Tuning a nanobody against the phosphocarrier protein HPr

The target, bacterial HPr: MRQVRLTLTNAVGLHARPAAVFVQTAARFRSNITVRNLTRGTPPVNAKAILAVLTLGAEHGHEIEIVAEGPDEEEAIATLQALVESRFGEDGG

The starting nanobody: QLQLVESGGGLVQAGGSMRLSCAASRNEILRWMGWHRQAPGKQRELVAKIEGDEISYADSVKGRFTISRDNTKNTVYLQMNSLKVEDTAVYYCAALSEEDLLVYWGQGTQVTVSS

Modelled complex:
Amino acid sequence: MRQVRLTLTNAVGLHARPAAVFVQTAARFRSNITVRNLTRGTPPVNAKAILAVLTLGAEHGHEIEIVAEGPDEEEAIATLQALVESRFGEDGG
Amino acid sequence: QLQLVESGGGLVQAGGSMRLSCAASRNEILRWMGWHRQAPGKQRELVAKIEGDEISYADSVKGRFTISRDNTKNTVYLQMNSLKVEDTAVYYCAALSEEDLLVYWGQGTQVTVSS
Repeated sequence: MRQVRLTLTNAVGLHARPAAVFVQTAARFRSNITVRNLTRGTPPVNAKAILAVLTLGAEHGHEIEIVAEGPDEEEAIATLQALVESRFGEDGG
Repeated sequence: QLQLVESGGGLVQAGGSMRLSCAASRNEILRWMGWHRQAPGKQRELVAKIEGDEISYADSVKGRFTISRDNTKNTVYLQMNSLKVEDTAVYYCAALSEEDLLVYWGQGTQVTVSS
């Protein structure tokens, strides 16, 4: 099992295209992947299910926790962390 | 499919220097390129990243490592000076593709720093 806690710094948080890219990325891995909104205190949801991820209400400035468990858990966490830290490919301005 | 091809790496004595290179297999627009590393039993961590004019370094390598990028060749370099035993890790090239907004990884290259 691998996990990471990250703060969302992109303008819309985990909604719209960022949410779609997050879910698309997570779906590439064989591991079970969950995500939760630590700021709102949500239970973990399936990171591979777009409707579940959207229920997190994860906004700019919120902290999320991603957990991966499976044969590719290390690459999954590293990839999702890199995606979040790059603000889902969005420009800063 | 985009592939990142790393070169460099190997064995070096503490205090020594090493330069890593990474080239993208296709002429594709990359939002950022960078280097991550993974020591045995540890999670993969960011070492250095270039996104446009913005350069980021992990605190543990600031002042010792220098990242640079040749956008005409889609190539990123990591100059590692004053190497320490704790720098021993597999170093991975990484990039975010503008075409699909996915993160791609190289195969990794071993850097071993002996005391």

The site centres on an HPr helix carrying Glu74 to Ser86, the loop after it, and Arg28 on another helix. The nanobody meets it with framework residues and its binding loops (CDRs). Numbering is sequential along each chain, not an antibody scheme. All structures and binding effects here are computed, not measured. Each mutant is built on the best design so far, called the reference.

1. Q: Are p.Arg31Glu and p.Lys49Tyr tolerated without loss of affinity? A: No, predicted affinity falls sharply. In the reference, CDR1's Arg31 hydrogen-bonds to HPr's Gly89 backbone and forms a salt bridge with its Asp91, while CDR2's Lys49 grazes the helix. The mutant cannot be placed reliably. Glutamate may repel Asp91, but neither substitution is tested alone.

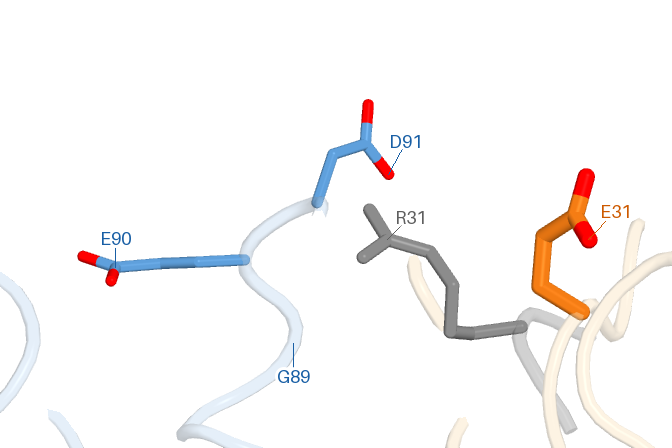
The p.Arg31Glu substitution laid onto the reference pose, with the old side chain gray, the new one orange, and HPr's Gly89, Glu90 and Asp91 blue. Here and below, any dashes link polar atoms that lie close in one sampled model; the text follows the consensus of the predictions, so the two can differ.

2. Q: How do p.Leu101Met and p.Leu102Ile affect affinity? A: Predicted affinity increases, and this mutant becomes the reference. In CDR3, Met101 brushes HPr's Val21 and Phe88 much as leucine does, and position 102 still rests against HPr's Arg28. The binder's Val103 loses its packing on HPr's Ala82. These contacts do not explain the gain.

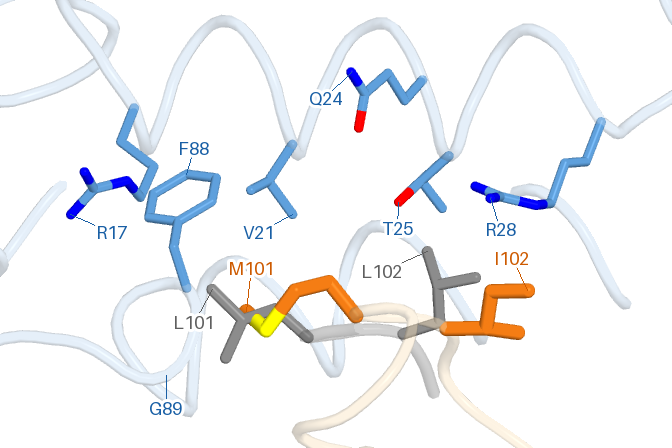
Substitutions p.Leu101Met and p.Leu102Ile, with HPr residues including Val21, Thr25, Arg28 and Phe88.

3. Q: Do p.Ile102Leu and p.Val103Tyr improve binding? A: No, modelled binding is far worse. The reference's Ile102 and Val103 lie against HPr's Arg28 and Thr79 respectively, but the mutant has no dependable placement. Since the starting design accommodates Leu102, the likelier cause is a tyrosine too bulky to fit against the helix.

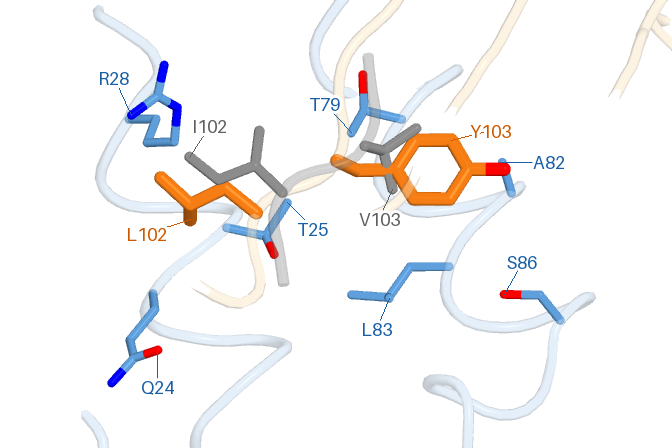
Substitutions p.Ile102Leu and p.Val103Tyr, with HPr residues including Arg28, Thr79, Ala82 and Leu83.

4. Q: Should the mutant with p.Glu54His and p.Leu96Tyr bind worse than the reference? A: Yes, it is predicted to bind much worse. CDR2's Glu54 only skims HPr's Arg87, and CDR3's Leu96 its Phe88 and Gly89. Tyrosine might crowd that loop, but no trustworthy complex emerges to show it.

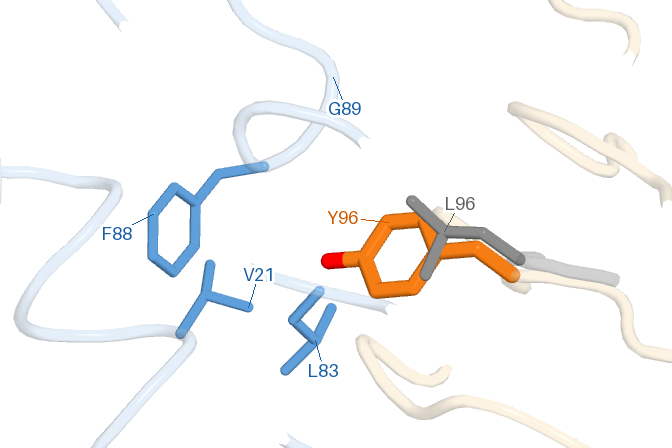
The p.Leu96Tyr substitution, with HPr's Val21, Leu83, Phe88 and Gly89.

5. Q: Are p.Met33Thr and p.Glu51Gln tolerated? A: Yes, and predicted affinity even improves greatly, so both are carried forward. In CDR2, Glu51 hardly reaches HPr, whereas Gln51 sits against HPr's Ser86 and hydrogen-bonds to its backbone. The amide adds a hydrogen-bond donor and removes a negative charge near HPr's Glu90, which plausibly helps. Position 33 in CDR1 makes no lasting contact either way, but may contribute indirectly: its neighbour Trp32 moves a hydrogen bond from HPr's Ser86 to the Glu85 backbone.

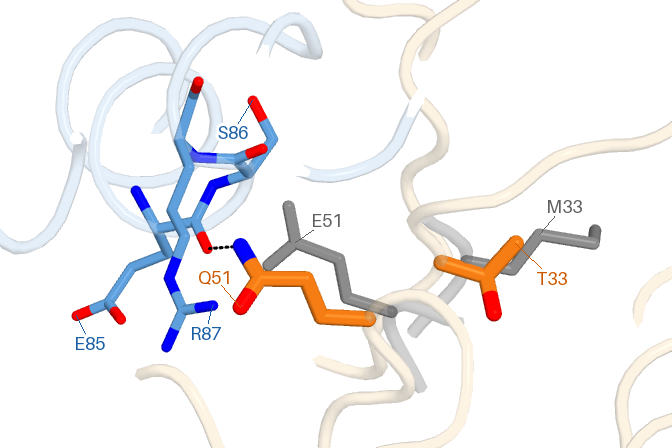
Substitutions p.Glu51Gln and p.Met33Thr, with the old binder laid onto the new pose beside HPr's Glu85, Ser86 and Arg87.

6. Q: What does p.Arg31Ser do to affinity? A: Computed affinity increases, making this the new reference. By now Arg31 has no stable contact, while Ser31 hydrogen-bonds to HPr's Gly89 backbone. A small polar residue may fit this loop more easily. The binder's Trp32 also trades HPr's Glu85 for a hydrogen bond to Ser86, and framework Trp105 gains contact with HPr's Glu75.

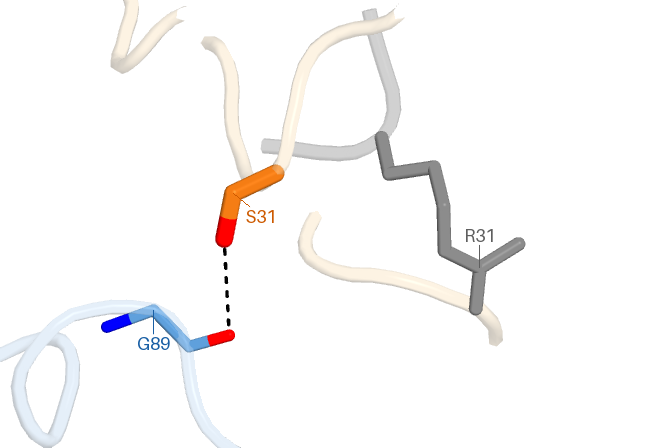
The p.Arg31Ser substitution near HPr's Gly89, with the old binder laid onto the new pose.

7. Q: Do p.Ser31Asn and p.Gln51Arg improve binding? A: No, predicted binding is worse. Asn31 loses the bond to HPr's Gly89. Arg51 leaves HPr's Ser86 for a hydrogen bond to its Glu90 backbone and a salt bridge with Asp91, but also presses against the target's like-charged Arg87. The new bonds apparently do not cover these costs.

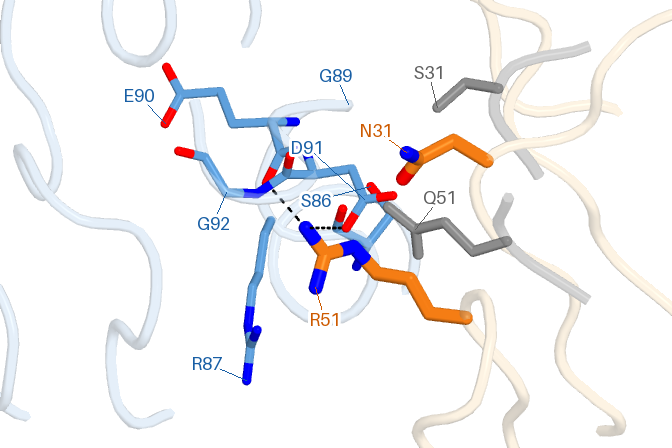
Substitutions p.Gln51Arg and p.Ser31Asn, with HPr residues including Ser86, Arg87, Gly89 and Asp91.

8. Q: Should we expect weaker binding with p.Ile29Glu and p.Asp53Glu? A: No, the prediction is about the same as for the reference, which stays. Neither position 29 in CDR1 nor 53 in CDR2 holds a contact with HPr before or after, which probably explains the tolerance.

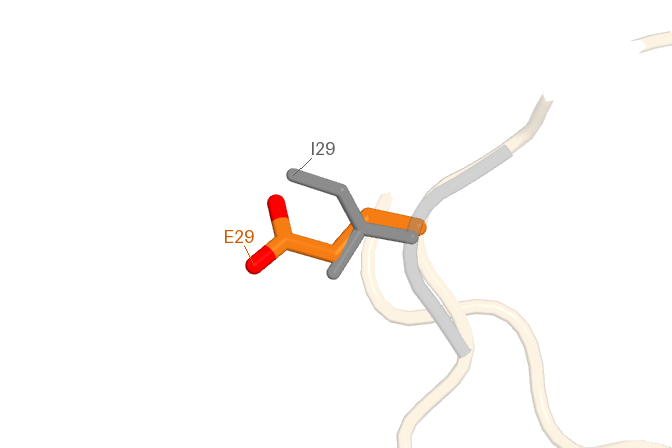
The p.Ile29Glu substitution, with no HPr residue close enough to draw.

9. Q: Is p.Met101Gly tolerated without loss of affinity? A: No, predicted affinity drops. In the current reference, Met101 leans on HPr's Val21, and glycine has no side chain to replace that hydrophobic contact. It may also loosen CDR3.

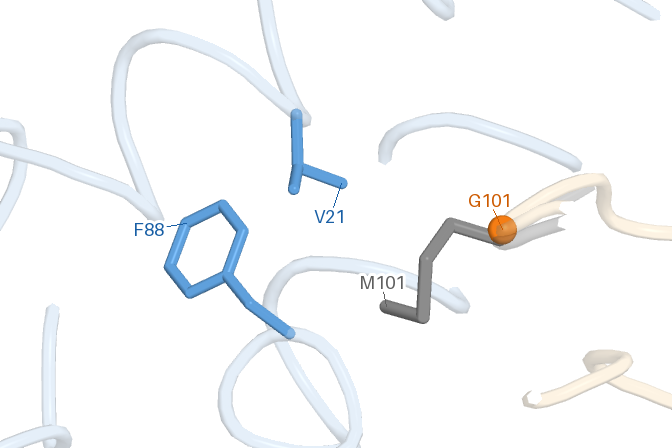
The p.Met101Gly substitution, with HPr's Val21 and Phe88.

10. Q: What is the effect of p.Glu28Val and p.Leu30Phe? A: Modelled affinity decreases. Neither CDR1 position engages HPr steadily in either design, but nearby Ser31 loses its bond to HPr's Gly89. The substitutions may therefore act through the shape of CDR1.

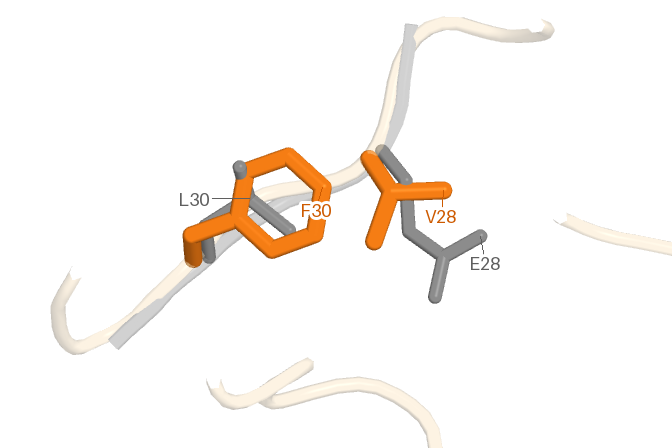
Substitutions p.Glu28Val and p.Leu30Phe, with no HPr residue in drawing range.

11. Q: Do p.Ser31Asn and p.Ile102Gln strengthen binding? A: No, computed binding is far weaker. Asn31 again lacks the bond to HPr's Gly89, and Gln102 only grazes HPr's Arg28. Isoleucine probably suits the hydrocarbon stem of that arginine better than a polar amide does, although its role is not isolated.

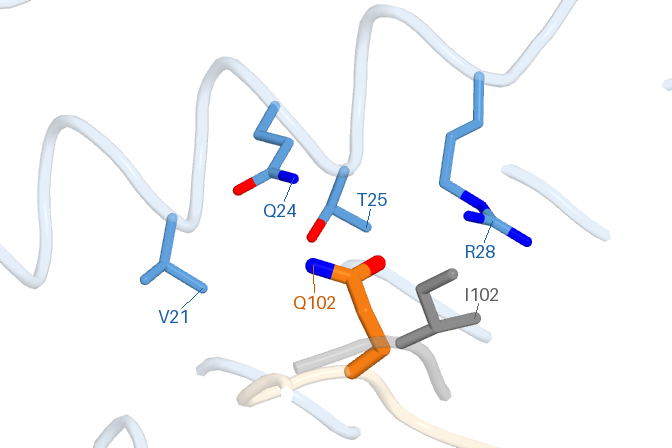
The p.Ile102Gln substitution, with HPr's Val21, Gln24, Thr25 and Arg28.

12. Q: Should the p.Asp53Gly mutant bind worse than the reference? A: No, it is expected to bind about equally, and the reference stays. Neither aspartate nor glycine keeps a contact with HPr, so this CDR2 side chain seems dispensable.

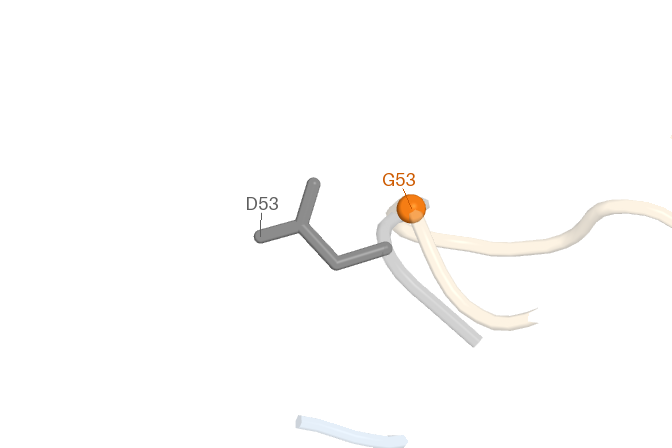
The p.Asp53Gly substitution, with no HPr residue near enough to show.

13. Q: Can the binder tolerate p.Asp53Glu and p.Ser97Leu? A: No, the predicted loss of affinity is large. Neither position has a persistent contact before or after, yet the binder's Ser31 and Trp32 both lose their hydrogen bonds to HPr. Since position 53 accepts change in mutants 8 and 12, Leu97 is the likelier cause, perhaps by distorting CDR3.

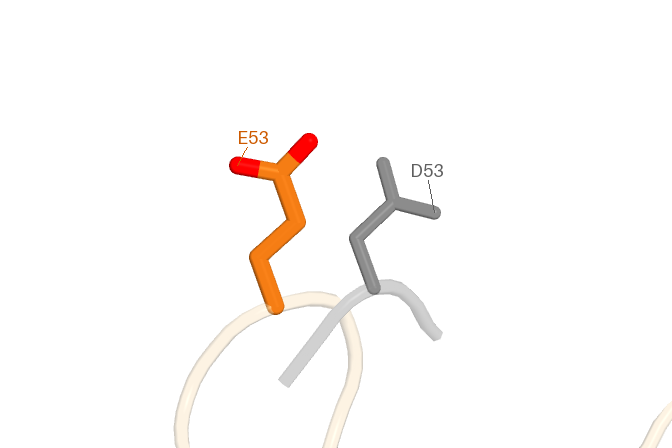
The p.Asp53Glu substitution, with no HPr residue close enough to appear.

14. Q: How does affinity respond to p.Gln51Tyr and p.Val103Leu? A: It is predicted to decrease. Tyr51 keeps glutamine's contacts with HPr's Ser86, and Leu103 reaches HPr's Ala78 as well as Thr79. However, the binder shifts, perhaps to fit the larger side chains. Its Trp32 moves from HPr's Ser86 to Glu85, and its Ser31 loses the bond to HPr's Gly89.

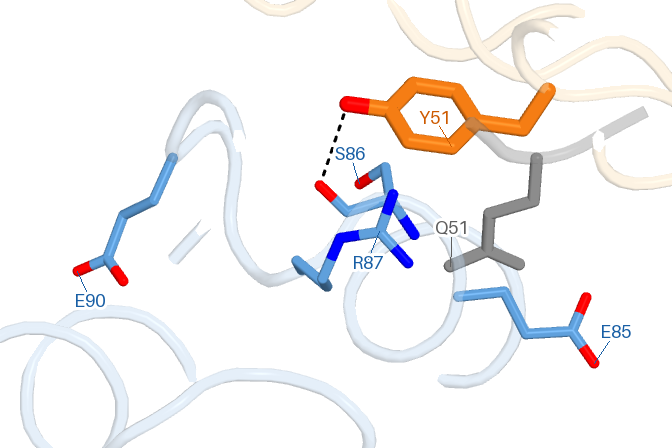
The p.Gln51Tyr substitution, with the old binder laid onto the new pose beside HPr's Glu85, Ser86, Arg87 and Glu90.

15. Q: Do p.Trp32Asn and p.Lys49Ser improve binding? A: No, predicted binding is far worse, with no reliable bound arrangement. The reference's Trp32 covers HPr's Ala82 and Ser86 and hydrogen-bonds to the latter, whereas its Lys49 makes only glancing contact. Losing the large ring is a plausible cause, though both mutants that replace Lys49 fare badly.

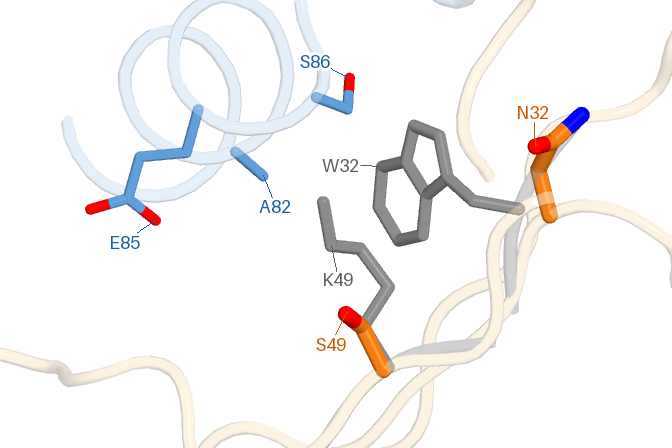
Substitutions p.Trp32Asn and p.Lys49Ser laid onto the reference pose, with HPr's Ala82, Glu85 and Ser86.

16. Q: Should p.Gln51Tyr with p.Val103Ser bind worse than the reference? A: Yes, it is predicted to bind much worse. The reference's Gln51 and Val103 meet HPr's Ser86 and Thr79, but the mutant's placement is too uncertain to assign contacts. It differs from mutant 14 only in having serine rather than leucine at 103, suggesting that this position needs a nonpolar side chain.

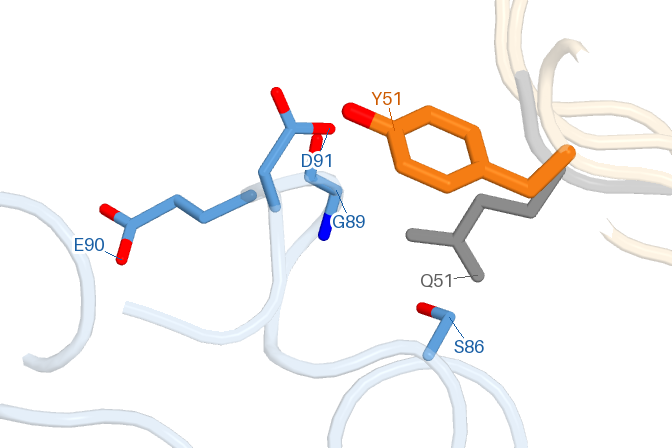
The p.Gln51Tyr substitution laid onto the reference pose, with HPr's Ser86, Gly89, Glu90 and Asp91.

The best design is mutant 6, which carries p.Arg31Ser, p.Met33Thr, p.Glu51Gln, p.Leu101Met and p.Leu102Ile. Its interface is modelled with confidence, and it is predicted to bind far better than the starting nanobody.

Its sequence: QLQLVESGGGLVQAGGSMRLSCAASRNEILSWTGWHRQAPGKQRELVAKIQGDEISYADSVKGRFTISRDNTKNTVYLQMNSLKVEDTAVYYCAALSEEDMIVYWGQGTQVTVSS

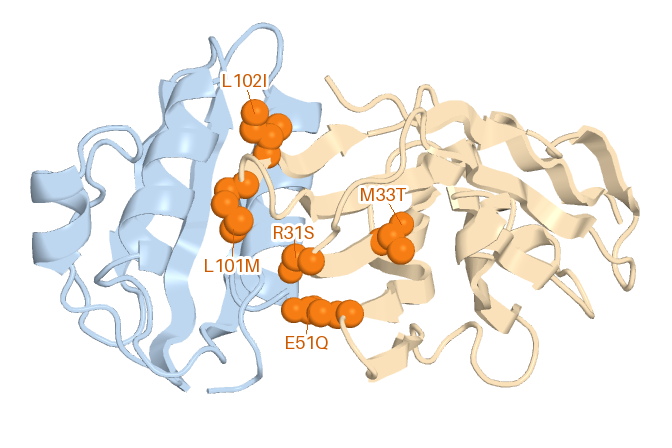
The final complex, with HPr pale blue, the nanobody pale orange, and side chains that differ from the start as orange spheres.

Against HPr, the predictions favor neutral polar residues that bond to its backbone: the binder's Ser31 to the target's Gly89, and Gln51, introduced together with Thr33, to the target's Ser86. They also favor keeping the binder's Trp32 over HPr's Ala82 and Ser86. In CDR3, moderately sized hydrophobic residues do best, with Met101, Ile102 and Val103 against HPr's Val21, Arg28 and Thr79. Framework residues Gln38, Gln43, Arg44 and Trp105 complete the interface but are untested.

Binder positions 29 and 53 appear permissive. The predictions argue against glycine at 101 and, less directly because the substitutions come in pairs, against charge at 31 or 51, asparagine at 31, polar residues at 102 or 103, and extra bulk at 96, 97 or 103. They also suggest caution with Lys49 and with CDR1 positions 28 and 30, where little direct contact does not guarantee freedom to change.